# Editing a nanobody against a fish C-type lectin domain

A phenylalanine opens the target's chain, on a strand that lies beside the domain's basic tail. That corner and a nearby helix make up the site our nanobody sits on. The target is a C-type lectin domain-containing protein from Percomorphaceae. All structures and outcomes here come from computation, not from experiment.

Target sequence: FRYFGTFRTWARAERDCLSLGAQLASVHSFLEHHQIQNLISESGGGNQETWIGASDAEENSIWFWSDGTIFQFTSWCGGQPNNAGGKQSCVVMNHSVNACWNDEQCTASRPYVCVKKR

Starting nanobody: QVQLQESGGGLVQAGGSLRLSCAASGNTSNINVTGWYRQAPGKERELVASITSGGNTYYADSVKGRFTISRDNAKNTVYLQMNSLKPEDTAVYYCAALLSYRDPYDSYFGEYEEYWGQGTQVTVSS

Predicted structure:
Amino acid sequence: FRYFGTFRTWARAERDCLSLGAQLASVHSFLEHHQIQNLISESGGGNQETWIGASDAEENSIWFWSDGTIFQFTSWCGGQPNNAGGKQSCVVMNHSVNACWNDEQCTASRPYVCVKKR
Amino acid sequence: QVQLQESGGGLVQAGGSLRLSCAASGNTSNINVTGWYRQAPGKERELVASITSGGNTYYADSVKGRFTISRDNAKNTVYLQMNSLKPEDTAVYYCAALLSYRDPYDSYFGEYEEYWGQGTQVTVSS
């Protein structure tokens, strides 16, 4: 995993990860979730919501990881995903509530985490 | 390329204590997070506690105040101290570690893998 403090829309963040041979982070276990939370904090991003690689833009409530791995593990904040305003199809890791997940407009600008898996 | 060996499980009376050990061998300097999971019969495996290489800890709500995770870097061993044990703590406890490997062709990103031990039984009798 690698944290980038540059603010990007979700799609541009994925493109930046791809340019490095990586993708937006997929999360498949609590240990991975804990490592990403720790990485964000150590990188000085502890006050920012951060993009991870989940999206339901193709069909609402049908979540996919951008790297094509199976979407099973979740760490949603209470009451999430709520699709507030009907346009929230991408996922941020929240900085203030156990790094739990919230849905967000994919056009919002956030820092992001890339992953390169074997 | 890490092997995890759990020990310290067994039978204990309610209110008693056990300390589980997870000894790591191999490329132990690459461990980013170590955690303890448990699985009771007929239930899904759940995270109990985890500790990062920097010493940050997490505890499931069901064990907060009773269990303590710690690490001895000299021994490459992670401990789970379990106090005030209850019958509902009965489960197989698994150690797991998330490792990061340096890719010789990509110094900017490492690769990572999650390794598991074989499990140790903890039984708490009333």

Numbering runs sequentially along each chain, without an antibody scheme. At the start, the binder's CDR1, CDR2, two framework residues and L98 meet the target's helix from F30 to N38. Further along CDR3, the binder's Y108, F109 and Y112 cover the strand region around target F1, R2 and C114. Each trial edits the baseline, meaning the best design so far.

## Trial 1: S107G, Y108F, E111N

With these CDR3 edits, predicted affinity rises sharply, and the variant becomes the baseline. Y108 lay against target R2 and F4, whereas F108 reaches F1, R2, A22, C114, V115 and K116, taking over much of the patch held by binder F109. F109 now pairs its backbone with target F1. N111 trades contact with target R118 for hydrogen bonds to E32 and Q35, while G107 only grazes the target. The loop seems to have settled into a better fit, though this trial cannot apportion the credit.

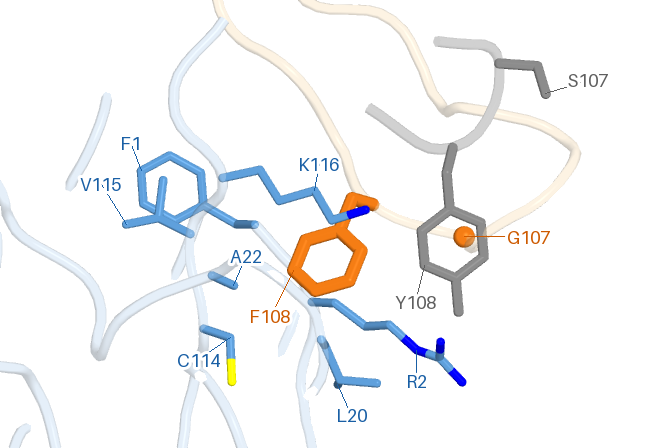
Y108F and S107G by target F1, R2, C114 and K116, with the old binder laid onto the new pose (old side chains gray, new orange, target residues blue). Each close-up shows one of several predicted models, with close polar atoms joined by dashes; the text follows the consensus of the predictions, so the two can differ.

## Trial 2: S50E, L98P, G110S

This variant scores far below the baseline and has no reliable pose. In the baseline, S50 hydrogen-bonds to target H34, L98 rests against L31, E32 and Q35, and G110 skims R118. Glutamate may crowd the helix, and proline both shortens the side chain and constrains the backbone, but any of the edits could be responsible.

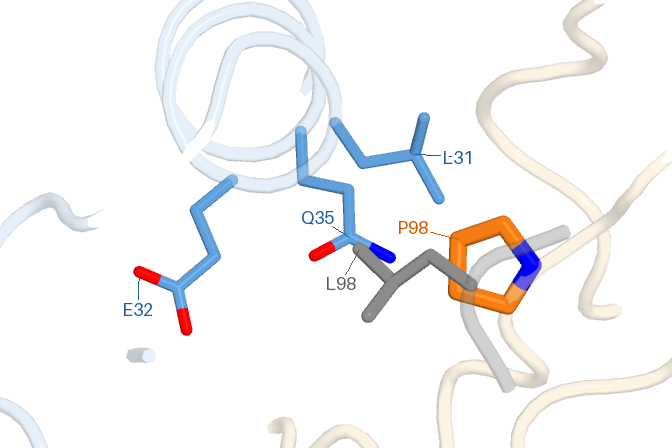
L98P beside target L31, E32 and Q35.

## Trial 3: F109Y

The design is predicted to bind better, so Y109 is carried forward. The backbone bond to target F1 survives, while contact with L39 goes. Binder Y112 gains contact with F1 and a hydrogen bond to its backbone, and N111 loses its bonds to target E32 and Q35. The new hydroxyl has no evident partner, so the benefit may come from a shift in the loop.

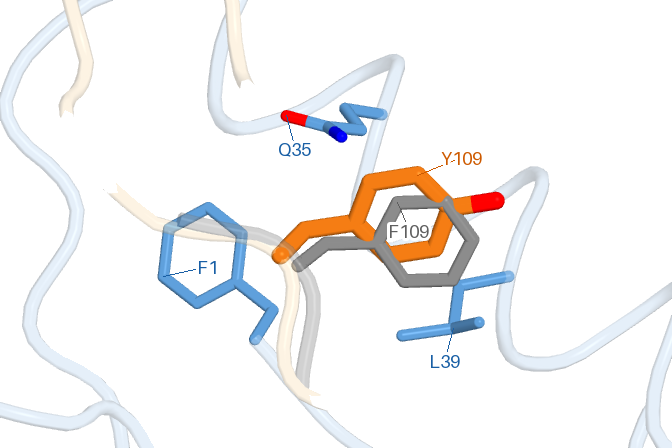
F109Y near target F1, Q35 and L39.

## Trial 4: G35F, E114H

Predicted affinity falls steeply, and the complex cannot be modelled with confidence. Binder G35 sits just within reach of target L31, where a phenyl ring may not fit. E114H removes a carboxylate that hydrogen-bonds to target S29, and any relief from the nearby negative charge of E32 is not enough to rescue the pair.

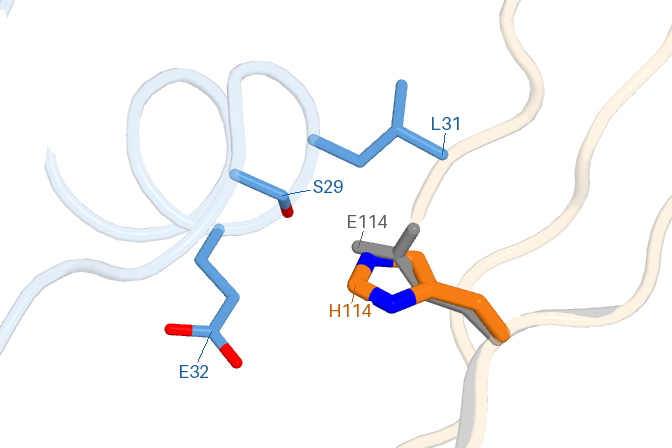
E114H near target S29, L31 and E32, with the variant laid onto the baseline's pose.

## Trial 5: N56G, D106G

The double glycine variant is predicted to bind much worse. N56 had hydrogen-bonded to target H34, which G56 hardly reaches. D106 had a salt bridge to target K116 and a backbone bond to R2, and G106 keeps neither. New contacts from binder Y101, Y105 and F108 apparently cannot offset losing polar anchors in both parts of the site.

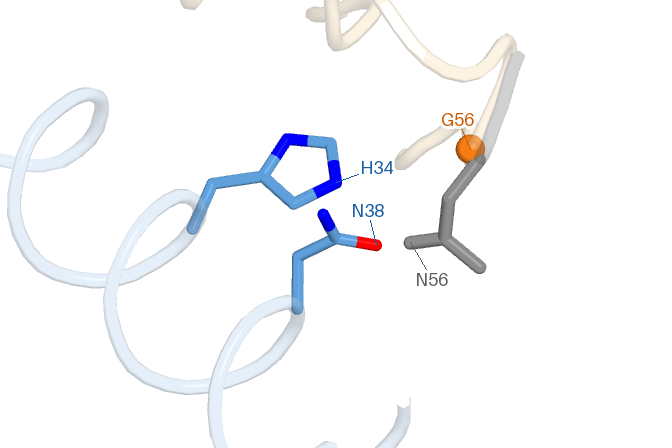
N56G beside target H34 and N38.

## Trial 6: S50T

One extra methyl group puts the design far below the baseline. T50 keeps the hydrogen bond to target H34 and adds contact with F30 and H34, but binder N56 loses its own bond to H34. The branched side chain probably disturbs a snug arrangement around the histidine. More contact at one residue need not make a better interface.

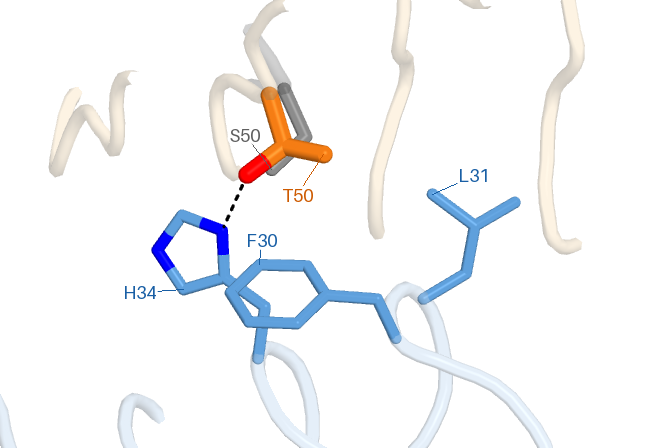
S50T against target F30, L31 and H34.

## Trial 7: E114D

Predicted affinity drops heavily. Aspartate keeps the charge but is one carbon shorter, and the hydrogen bond to target S29 dwindles to a faint touch. Binder Y112 also loses its bond to the backbone of target F1. Reach, more than charge alone, seems to matter here.

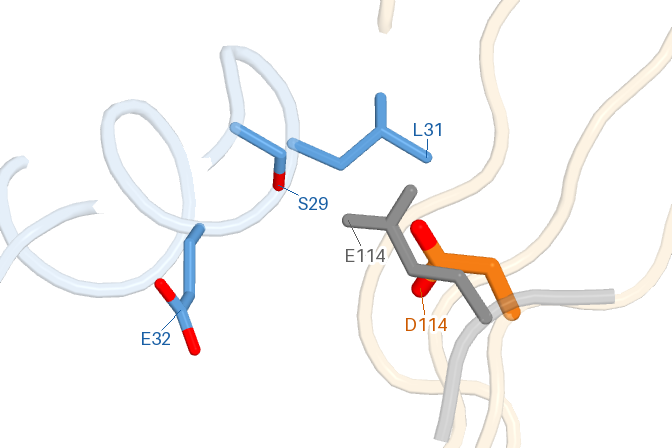
E114D near target S29, L31 and E32.

## Trial 8: S50G, Y58D

These CDR2 edits score far below the baseline, leaving the binding mode uncertain. Glycine cannot supply the hydroxyl that S50 offers target H34, and aspartate replaces a ring that lay against target N98 with a short, charged group. Either loss could be the cause.

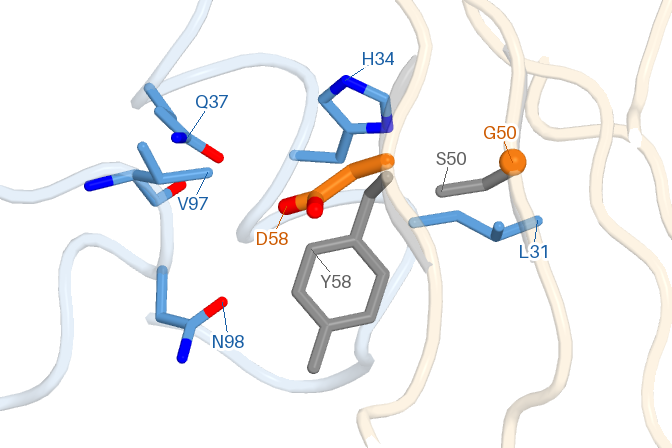
Y58D and S50G near target L31, H34 and N98, with the variant laid onto the baseline's pose.

## Trial 9: F108Y

Restoring the original tyrosine makes predicted binding much worse. The ring covers nearly the same target residues, with F1 in place of F4, and binder Y112 loses its bond to the F1 backbone. A hydroxyl is plausibly costly in the largely nonpolar patch around target A22 and C114. This single edit suggests that Y108F contributed to the gain in trial 1.

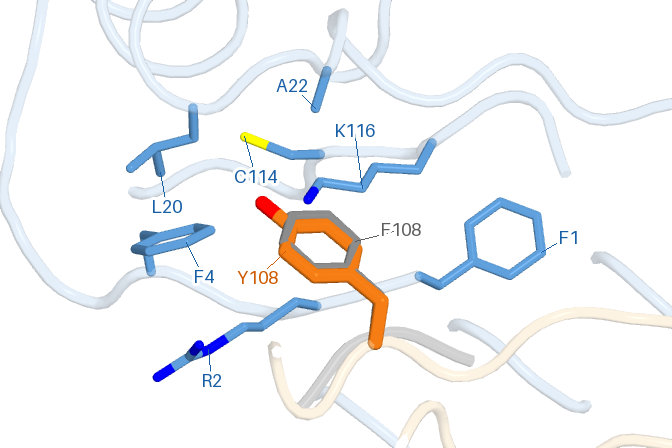
F108Y among target F1, R2, F4, A22, C114 and K116.

## Trial 10: D106S, E114D

Predicted affinity falls a long way. S106 keeps the backbone bond to target R2 but cannot form the salt bridge to K116, and D114 again falls short of bonding to S29. Since E114D alone is already very damaging, the value of the salt bridge cannot be read from this result.

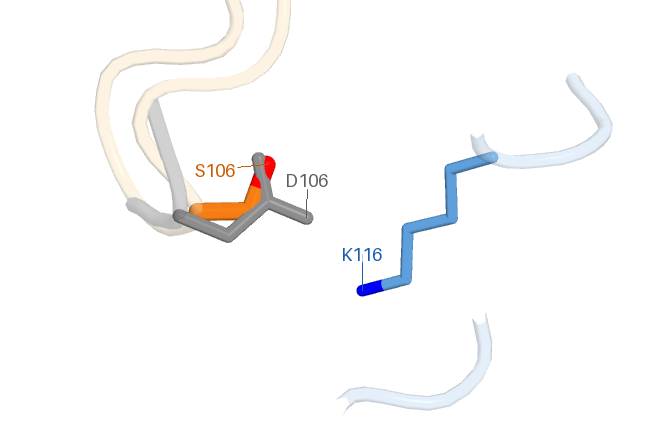
D106S beside target K116.

## Trial 11: F108Q, E114S

The variant scores far below the baseline, with no trustworthy pose. Glutamine puts a polar amide where the phenyl ring met target F4, A22, C114 and V115, and serine is probably too short to reach target S29. Both fit earlier patterns, but their effects cannot be separated.

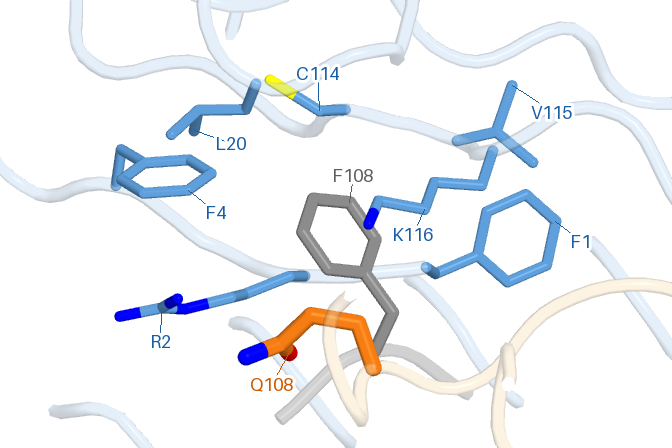
F108Q near target F1, R2, F4, C114 and K116, with the variant laid onto the baseline's pose.

## Trial 12: F108L, Y109S

This pair is predicted to bind worse than the baseline. L108 touches target R2, L20 and K116 but gives up F4, A22, C114 and V115. S109 keeps the backbone bond to target F1 and adds one to K116, which also gains a salt bridge from binder D103. Backbone pairing thus survives without a ring at 109, while leucine seems to fill the neighboring patch less well than phenylalanine.

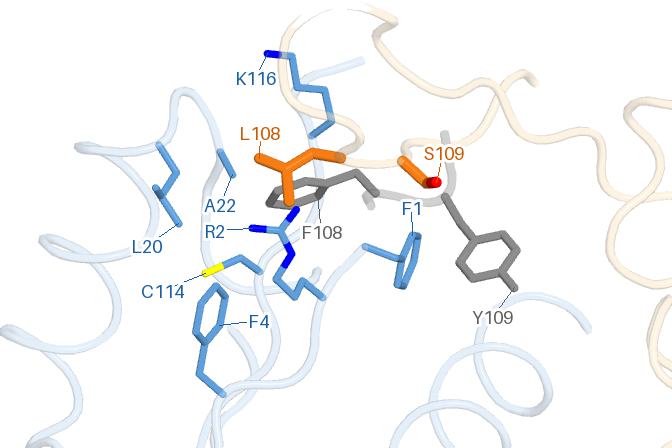
F108L and Y109S near target F1, R2, L20 and K116.

## Trial 13: T52H, Y112W

Predicted affinity falls. H52 keeps threonine's contacts with target H34 and N38 and adds a hydrogen bond to N38. W112, however, loses tyrosine's hold on target F1, including the bond to its backbone, and only brushes R118. That loss is the likelier explanation, although neither edit is tested alone.

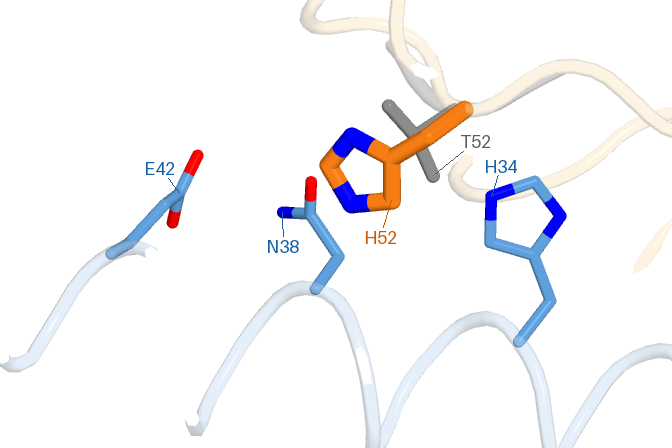
T52H near target H34, N38 and E42.

## Trial 14: Y58N, E114D

The result scores well below the baseline, a large loss. N58 touches target H34 where tyrosine touched N98, and D114 has no lasting contact with the target at all. E114D could account for the drop by itself, so we learn little about position 58.

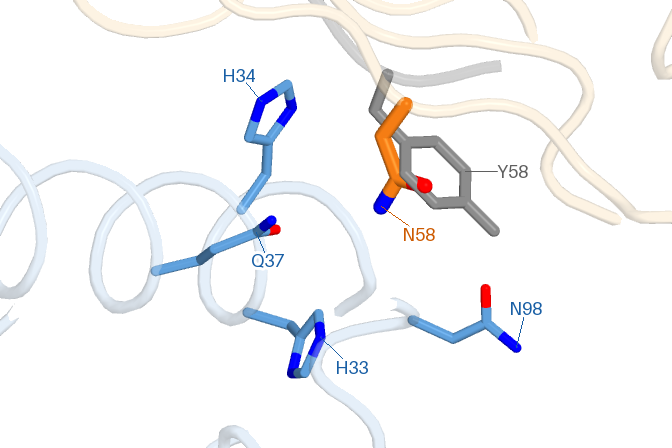
Y58N near target H33, H34, Q37 and N98.

## Trial 15: T52Y

With this one CDR2 edit, predicted affinity plunges and no dependable pose emerges. Threonine fits against target H34 and N38, and histidine could still be accommodated there in trial 13. The longer tyrosine probably exceeds the room beside the helix.

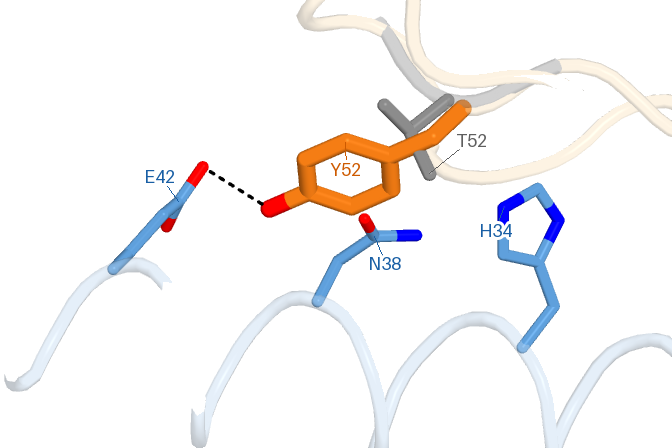
T52Y near target H34, N38 and E42.

## Trial 16: V33R, S50D, Y112L

The design is predicted to bind much worse, and its placement on the target is unresolved. Arginine replaces a compact CDR1 valine nestled against target L31, H34 and Q35. Aspartate brings charge to the tight spot by H34, and leucine lacks the hydroxyl for bonding to the target F1 backbone. Each is a plausible culprit.

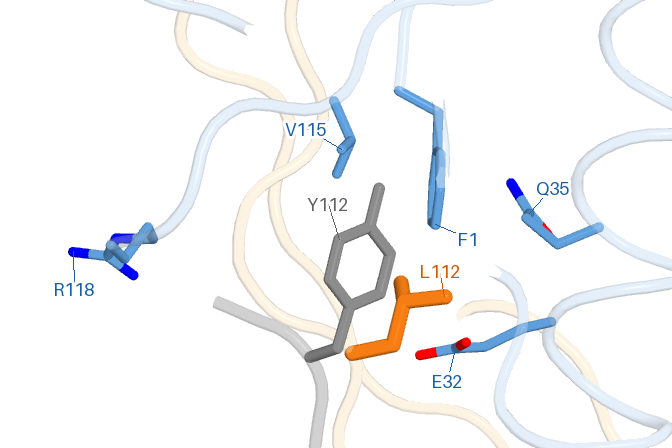
Y112L near target F1, V115 and R118.

## Trial 17: F108Y, Y112T

This combination lands far below the baseline. Y108 keeps all of phenylalanine's target contacts and adds F1, while T112 lets go of F1 and scarcely reaches R118. F108Y alone already causes a large loss, so the additional cost of threonine is unclear.

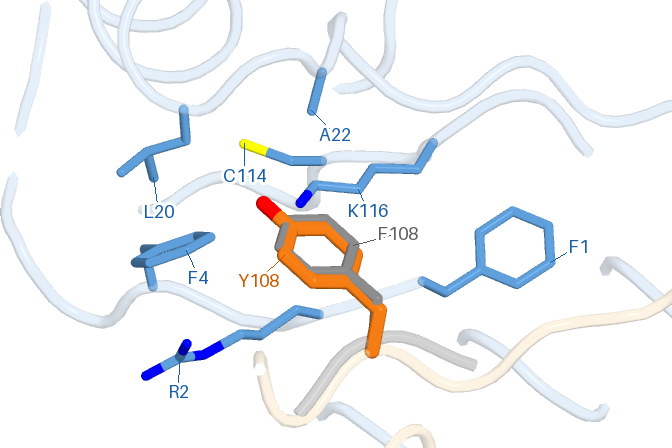
F108Y among target F1, R2, F4, A22, C114 and K116.

## Trial 18: R102Y, Y105D

Predicted affinity rises, and both edits join the baseline. Neither CDR3 position holds a steady contact with the target before or after, and binder Y58 even loses touch with target N98, so the contacts do not explain the gain. A more negative loop may suit the target's R2, K116, K117 and R118, or the loop's shape may change, but both ideas are conjecture.

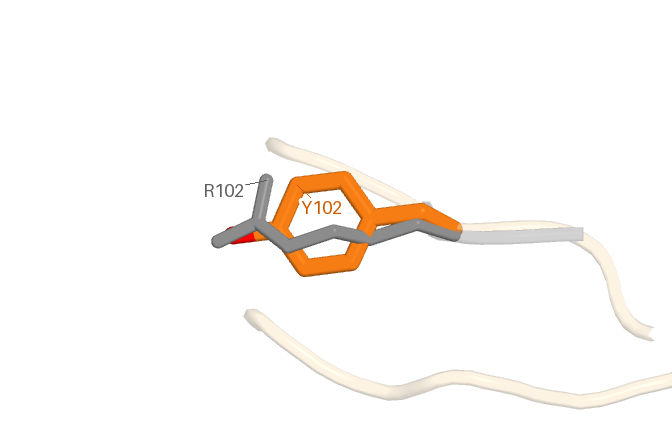
R102Y, with no target residue close enough to be drawn.

## The best design and what the target wants

The best design comes from trial 18 and carries R102Y, Y105D, S107G, Y108F, F109Y and E111N. It has a confidently modelled interface and is predicted to bind far better than the starting nanobody.

Final sequence: QVQLQESGGGLVQAGGSLRLSCAASGNTSNINVTGWYRQAPGKERELVASITSGGNTYYADSVKGRFTISRDNAKNTVYLQMNSLKPEDTAVYYCAALLSYYDPDDGFYGNYEEYWGQGTQVTVSS

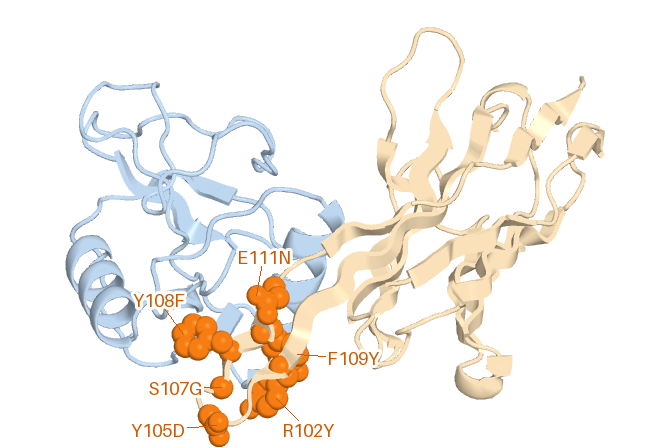
The whole final complex, with the target pale blue, the binder pale orange and the side chains that differ from the start as orange spheres.

At the target's strands, the predictions favor phenylalanine at binder position 108, covering F1, R2, F4, A22 and C114 to K116. They prefer tyrosine to phenylalanine at 109, whose backbone pairs with target F1. Binder Y112, bonding to that same target residue, and D106, bridging to K116, look worth keeping, though both were only changed alongside other edits.

Along the target's helix, the predictions favor compact side chains: serine at binder position 50 for H34, and threonine at 52 against H34 and N38. Binder V33, Y37 and L98 cover target L31, N56 adds a hydrogen bond to H34, and position 114 needs glutamate's length to reach target S29.

The edits to avoid, judging by the predictions, are added bulk at 50, a large ring at 52, a hydroxyl on the ring at 108 and a shorter acid at 114. Even conservative swaps such as S50T, F108Y and E114D carry large predicted costs on this surface.